# Mutations in a minibinder for the cation-independent mannose-6-phosphate receptor

The target is an MRH domain of the human cation-independent mannose-6-phosphate receptor.

Target sequence: ELCSYTWEAVDTKNNVLYKINICGSVDIVQCGPSSAVCMHDLKTRTYHSVGDSVLRSATRSLLEFNTTVSCDQQGTNHRVQSSIAFLCGKTLGTPEFVTATECVHYFEWRTTAACKK

Starting binder: MTKSEKHRLQIYAAKLVRNGEVDVDDYEEILKKLSEDTGFTEEELKSVKKDLQKAIDFIKENGPDAKKILKFLEKQ

Predicted starting complex, target first:
């Protein structure tokens, strides 16, 4: 069910829209052919993949998607990435933007899929 | 529990405090709520008590802002 849609999350403070597909890729050409998290900066009208469809890490509570894009912090070779934390909820839910640093875009997803059995 | 998972728990705890869902001074309430809302048991959460307490102490002094907490944790 989480795989059935391309989802949206909004950073209203910075006027950014994210498209998210955790099971495939977002169908937006400007983010490349294999983007799981596609950032649309509404102020500059630009698109950037901030998470490629190849997982950096997956646990039962956390998905992390890496990219090949450098985000240089004082000479360290960090990569731009996205992090989605799953929380137990009462519905399928939708991903929510939490915050972003220079390198990492953080989301939460409260969903029945994350509940303990 | 990975370092990334611990950081996400610390951020979520801050959100709970900011929203008034838990008392920053009541560690047992925070632990119970974290276990209810995440996939971690209370035993798993107790194993990272030191890390959770660092975040709670930071929240008491600086408030529950997620970005500030992330920057604080990066320095640790």

All structures and binding changes here are computed predictions, not measurements.

## Mutant 1: R8M

How does R8M change predicted affinity for the target?

Result: It is predicted to raise it greatly, and this mutant becomes the incumbent, the best design so far. On binder helix 1, R8 lies against target L62, A85 and Y106 and hydrogen-bonds to S83 and the F107 backbone. M8 keeps only the packing on L62 and A85. This nonpolar patch seems to suit a flexible, uncharged side chain, perhaps because arginine's hydrogen bonds do not repay the cost of burying its charge.

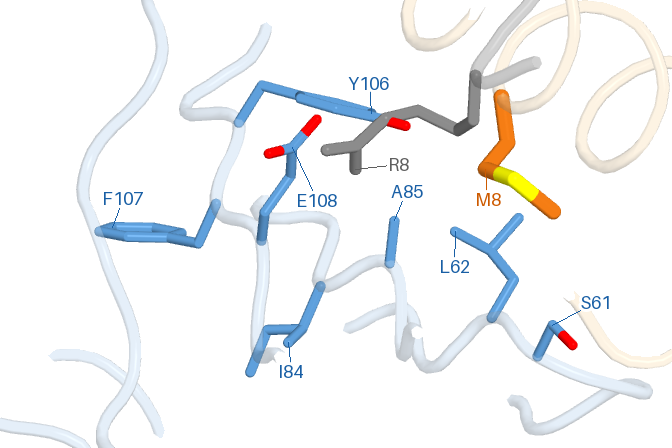
R8M near target L62, A85 and Y106, with the old side chain gray, the new one orange and target residues blue. Each close-up shows one of several predicted models, with close polar atoms joined by dashes; the text goes by what most predictions agree on, which may be fewer bonds.

## Mutant 2: A13M, V24I, T38M

How should the A13M, V24I, T38M mutant rank against the incumbent in predicted binding?

Result: Far below it. Binder positions 13 and 24 make no lasting target contact before or after. On helix 2, T38 only grazes the target, whereas M38 rests on target L87 and forms a backbone hydrogen bond to S61. Elsewhere, binder E5 and S35 lose hydrogen bonds to target R60 and K116. The larger side chains may shift the binder's seating, but no single mutation can be blamed.

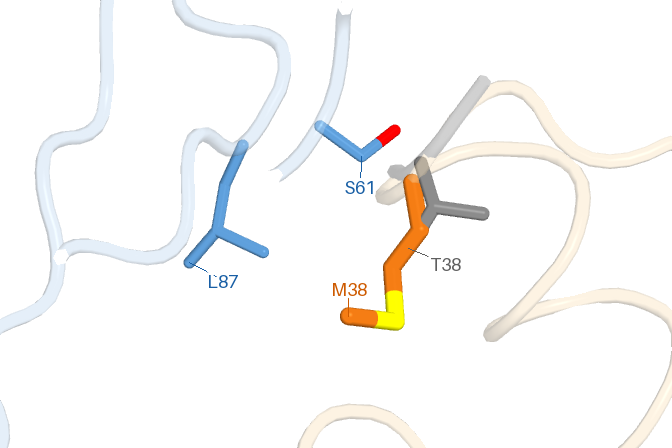
T38M beside target S61 and L87.

## Mutant 3: K15V

If K15V were adopted, would it be worth keeping?

Result: No, predicted binding declines sharply. K15, on binder helix 1, forms salt bridges with target E96 and E108. With valine, the binder cannot be placed reliably, so its new contacts are unknown. This incumbent plausibly depends on having a positive charge near those glutamates.

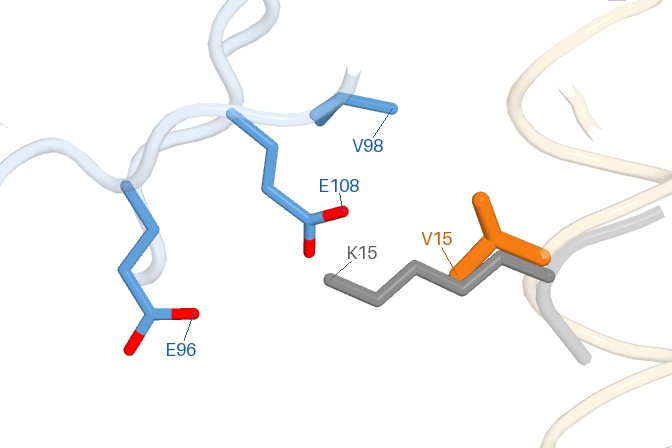
K15V with target E96, V98 and E108.

## Mutant 4: M8F, I11F, E44Q

How does modelled binding shift, if at all, with M8F, I11F and E44Q?

Result: The prediction shifts far downward. In the incumbent, M8 sits against target L62 and A85, I11 meets target Y106, and E44 on helix 3 pairs with target R60. The mutant has no dependable bound arrangement. The added rings could crowd helix 1's contact face, and glutamine cannot form the salt bridge, but these effects cannot be separated.

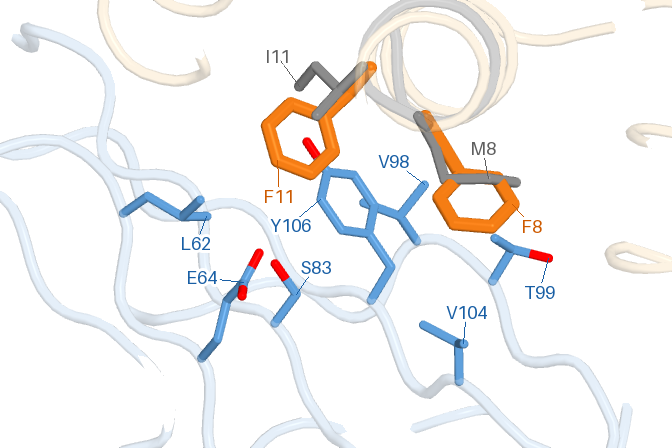
M8F and I11F near target L62, V98 and Y106, with the old binder laid onto the new pose.

## Mutant 5: M8F

What is the verdict on M8F alone: tighter, looser or the same predicted binding?

Result: Much looser, by prediction. Binder F8 touches target L62 and A85 as methionine does, but binder E5 loses its hold on target T59 and R60, and binder K15 comes close to the like-charged target R110. The rigid ring probably displaces helix 1, suggesting that shape matters here as well as hydrophobicity.

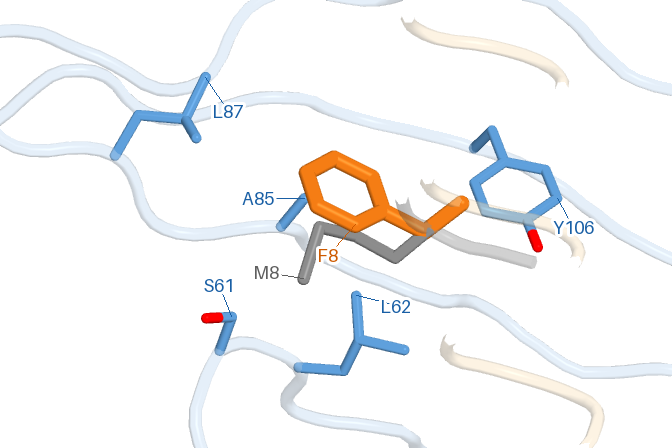
M8F among target L62, A85, L87 and Y106.

## Mutant 6: Y12R, A66P, E74L

How do Y12R, A66P and E74L together change predicted affinity?

Result: They are predicted to raise it, and all three join M8 in the new incumbent. On binder helix 1, Y12 contacts target L87 and hydrogen-bonds to R110. R12 retains L87 and adds a salt bridge to target E108, though it sits near the positive R110.

On helix 4, P66 extends alanine's contact with target T99 to V98. Binder E74 packs against and hydrogen-bonds to target T101, while L74 nestles among target Q73, H78, T101 and V104. Both charge pairing and broader nonpolar contact may contribute, and no one mutation can take the credit.

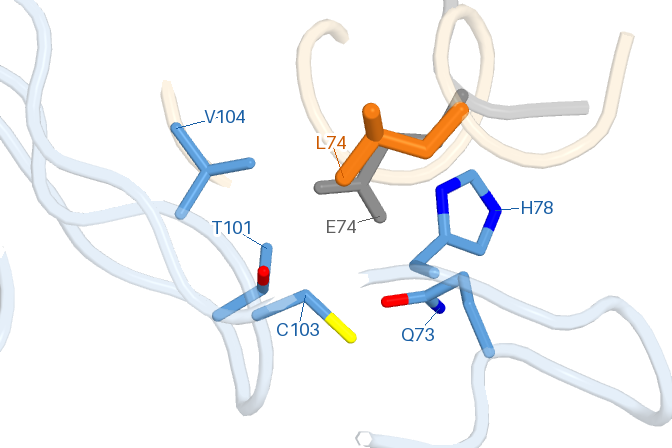
E74L among target Q73, H78, T101 and V104.

## Mutant 7: T2S, P66I, L74W

Where should the T2S, P66I, L74W mutant rank against the incumbent?

Result: Far below it in predicted binding. Binder position 2 loses a faint contact with target T59, and I66 only skims target V98 and T99, where proline packs. W74 reaches target Q81 and makes backbone hydrogen bonds to Q73 and Q74, but leaves T101. Binder L70 also leaves target T99. Helix 4 may fit less snugly, through tryptophan's bulk, proline's removal or both.

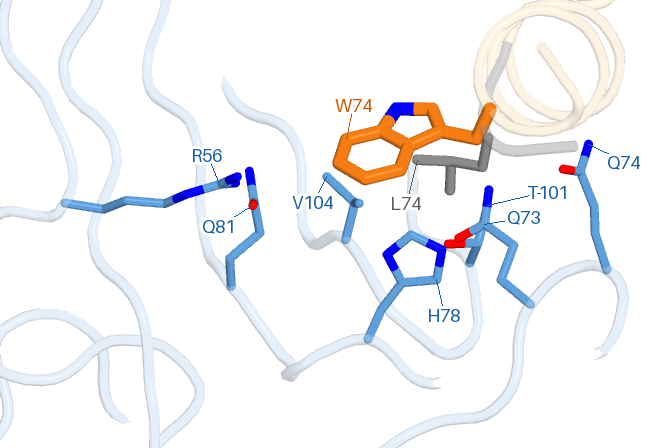
L74W with target Q73, Q74, H78, Q81, T101 and V104.

## Mutant 8: K15V, N19D

Would K15V with N19D be worth keeping?

Result: Probably not, as predicted binding appears to decline, and the incumbent stays. Binder V15 gives up lysine's salt bridges to target E96 and E108 and only brushes V98 and E108. Farther along helix 1, neither N19 nor D19 holds a target contact. Both mutations make this helix less positive, which might matter near the target's glutamates, but their separate effects are unclear.

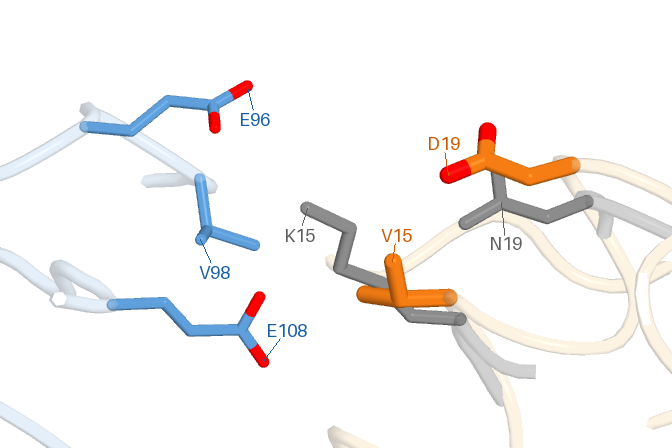
K15V and N19D with target E96, V98 and E108.

## Mutant 9: F40W, L74S

Which way, if any, does computed binding shift with F40W and L74S?

Result: It is predicted to fall steeply. In a binder loop, W40 keeps phenylalanine's contact with target R60 and adds a hydrogen bond to S61. Binder S74 loses leucine's packing and scarcely reaches target H78, while binder P66 and L70 lose contact with target V98 and T99, respectively. A less well seated helix 4 could be responsible, as could the bulkier loop residue.

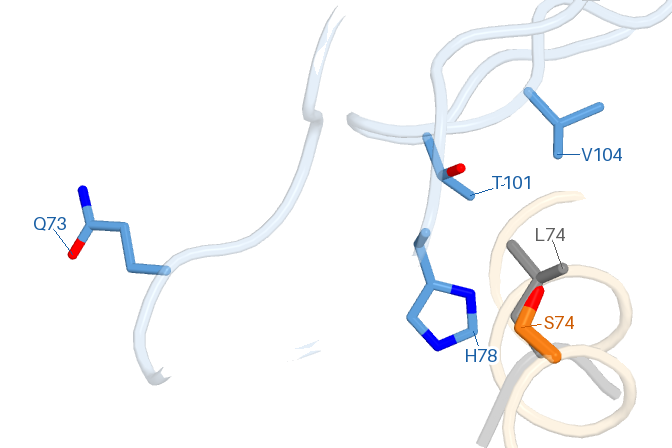
L74S with target Q73, H78, T101 and V104.

## Mutant 10: G39W, T41Y, K67S

Is predicted binding tighter, looser or the same with G39W, T41Y and K67S?

Result: It is expected to be much looser. In the incumbent, loop residue G39 grazes target R60 and K116, T41 has no stable contact, and K67 on helix 4 skims target T99 and A100. The mutant's placement is too uncertain for contacts to explain the drop. One possibility is that the loop needs glycine's small size or backbone freedom.

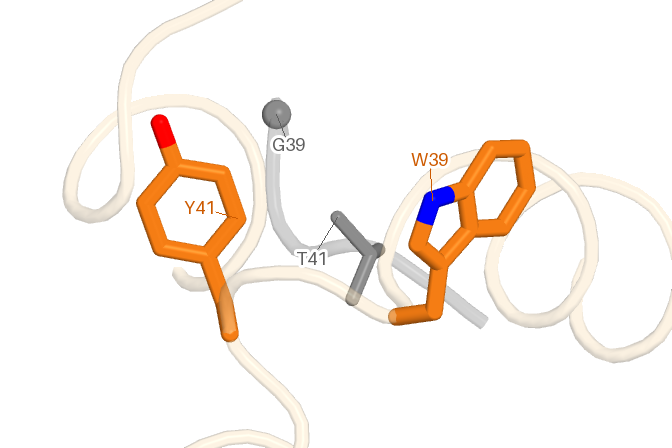
G39W and T41Y, with the old binder laid onto the new pose and no target residue close enough to draw.

## Mutant 11: E5D, M8L, K67E

What do E5D, M8L and K67E do to predicted affinity?

Result: They lower it greatly in the prediction. The shorter binder D5 holds target T59 but loses the hydrogen bond to the R60 backbone. L8 keeps target L62 and adds S61 and A85, and E67 turns a light touch on target T99 into a backbone hydrogen bond. Binder K15 and P66, however, lose target V98, and binder L74 loses target H78. Branched leucine or shorter aspartate may alter the seating, though the contacts single out no cause.

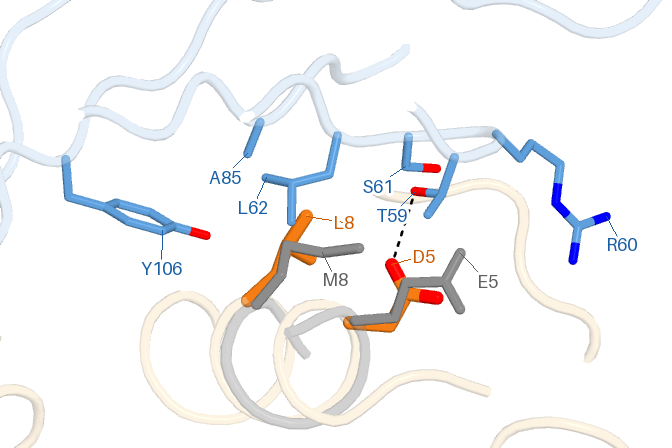
M8L and E5D near target T59, R60, S61, L62 and A85.

## Mutant 12: K15V, V24I

How should the K15V, V24I mutant rank against the incumbent?

Result: Above it in predicted binding, so both mutations are carried forward. Binder V15 again forfeits the salt bridges to target E96 and E108, and loop position 24 has no persistent target contact with either side chain. The contacts do not explain the gain. Binder R12, absent from mutant 3, pairs with target E108 and may make lysine dispensable, while I24 might improve the binder's internal packing.

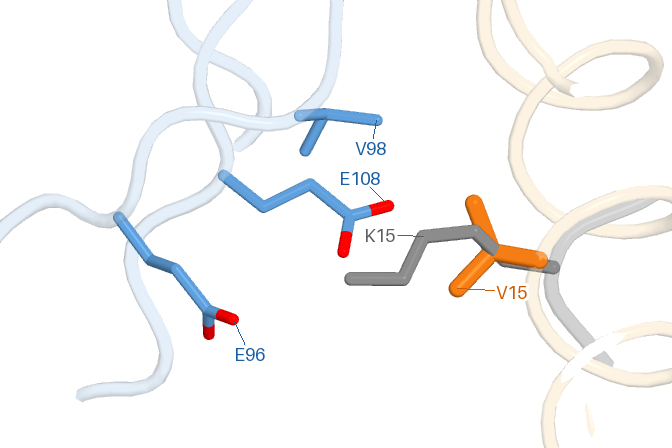
K15V beside target E96, V98 and E108.

## Mutant 13: K71Q

If K71Q were adopted, would it be worth keeping?

Result: Not especially; predicted binding barely changes, and the incumbent stays. On binder helix 4, K71 only brushes target Q73, Q74 and T101, and Q71 brushes T101 alone. So peripheral a side chain apparently has little need of its charge.

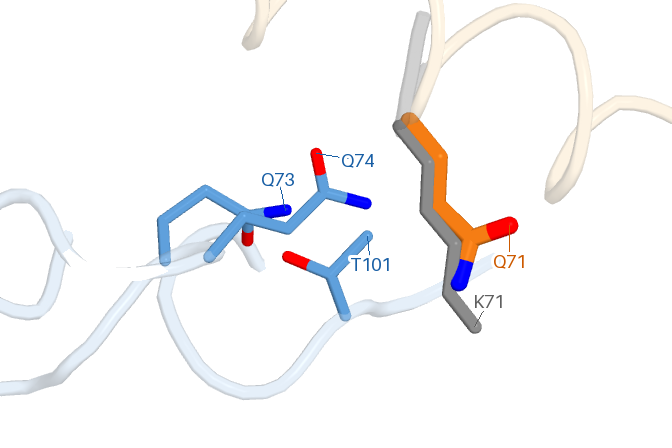
K71Q near target Q73, Q74 and T101.

## Mutant 14: D51E, K67E, L74E

How does modelled binding shift, if at all, with D51E, K67E and L74E?

Result: The prediction hardly shifts, and none is kept. Binder position 51, on helix 3, has no regular target contact either way, while E67 gains a backbone hydrogen bond to target T99. E74 gives up leucine's packing on target Q73 and V104 but stays against T101 and hydrogen-bonds to it. Binder K71 also settles on T101. These gains may offset the lost packing, so leucine does not appear essential.

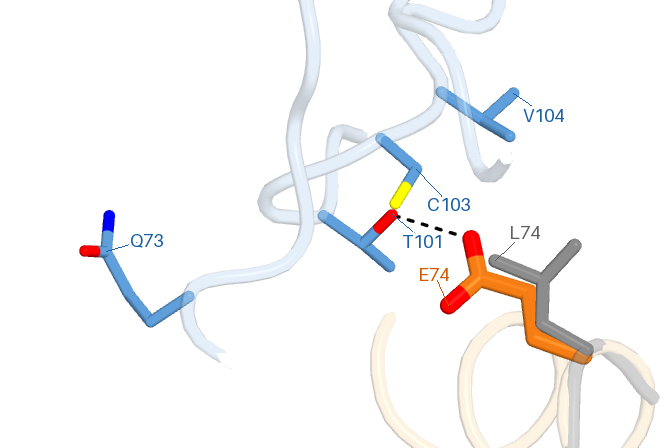
L74E with target Q73, T101 and V104.

## The final design

The best design is mutant 12, carrying R8M, Y12R, K15V, V24I, A66P and E74L. It is predicted to bind far better than the start, with a confidently modelled interface.

Final binder: MTKSEKHMLQIRAAVLVRNGEVDIDDYEEILKKLSEDTGFTEEELKSVKKDLQKAIDFIKENGPDPKKILKFLLKQ

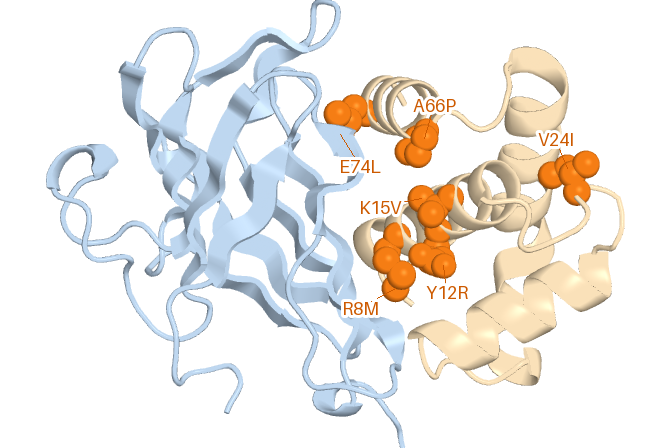
The whole final complex, with the target pale blue, the binder pale orange and side chains that differ from the start as orange spheres.

## What this target wants from a binder

On helix 1, the predictions most clearly favor a flexible, nonpolar side chain at position 8, against target L62: methionine far outranks both arginine and phenylalanine in single mutations. The favored design also has hydrogen-bonding S4 and E5 at target E64 and T59, and nonpolar I11 on target Y106. A positive residue near target E108 appears valuable, supplied by binder K15 or R12.

In the binder's middle, acidic D37 and E44 pair with target R110 and R60. Binder F40 rests on R60, and the D37 and T38 backbones hydrogen-bond to target C88 and S61.

On helix 4, the predictions favor moderately sized nonpolar residues, P66, L70 and L74, along target V98, T99, T101 and V104. Glutamate at binder position 74 is tolerated in one combination, as is glutamine alone at 71.

The predictions argue against arginine or phenylalanine at binder position 8, and against removing K15 without R12 present. Tryptophan or serine at 74 and bulkier residues at 38 to 41 also warrant caution, although they are tested only alongside other mutations.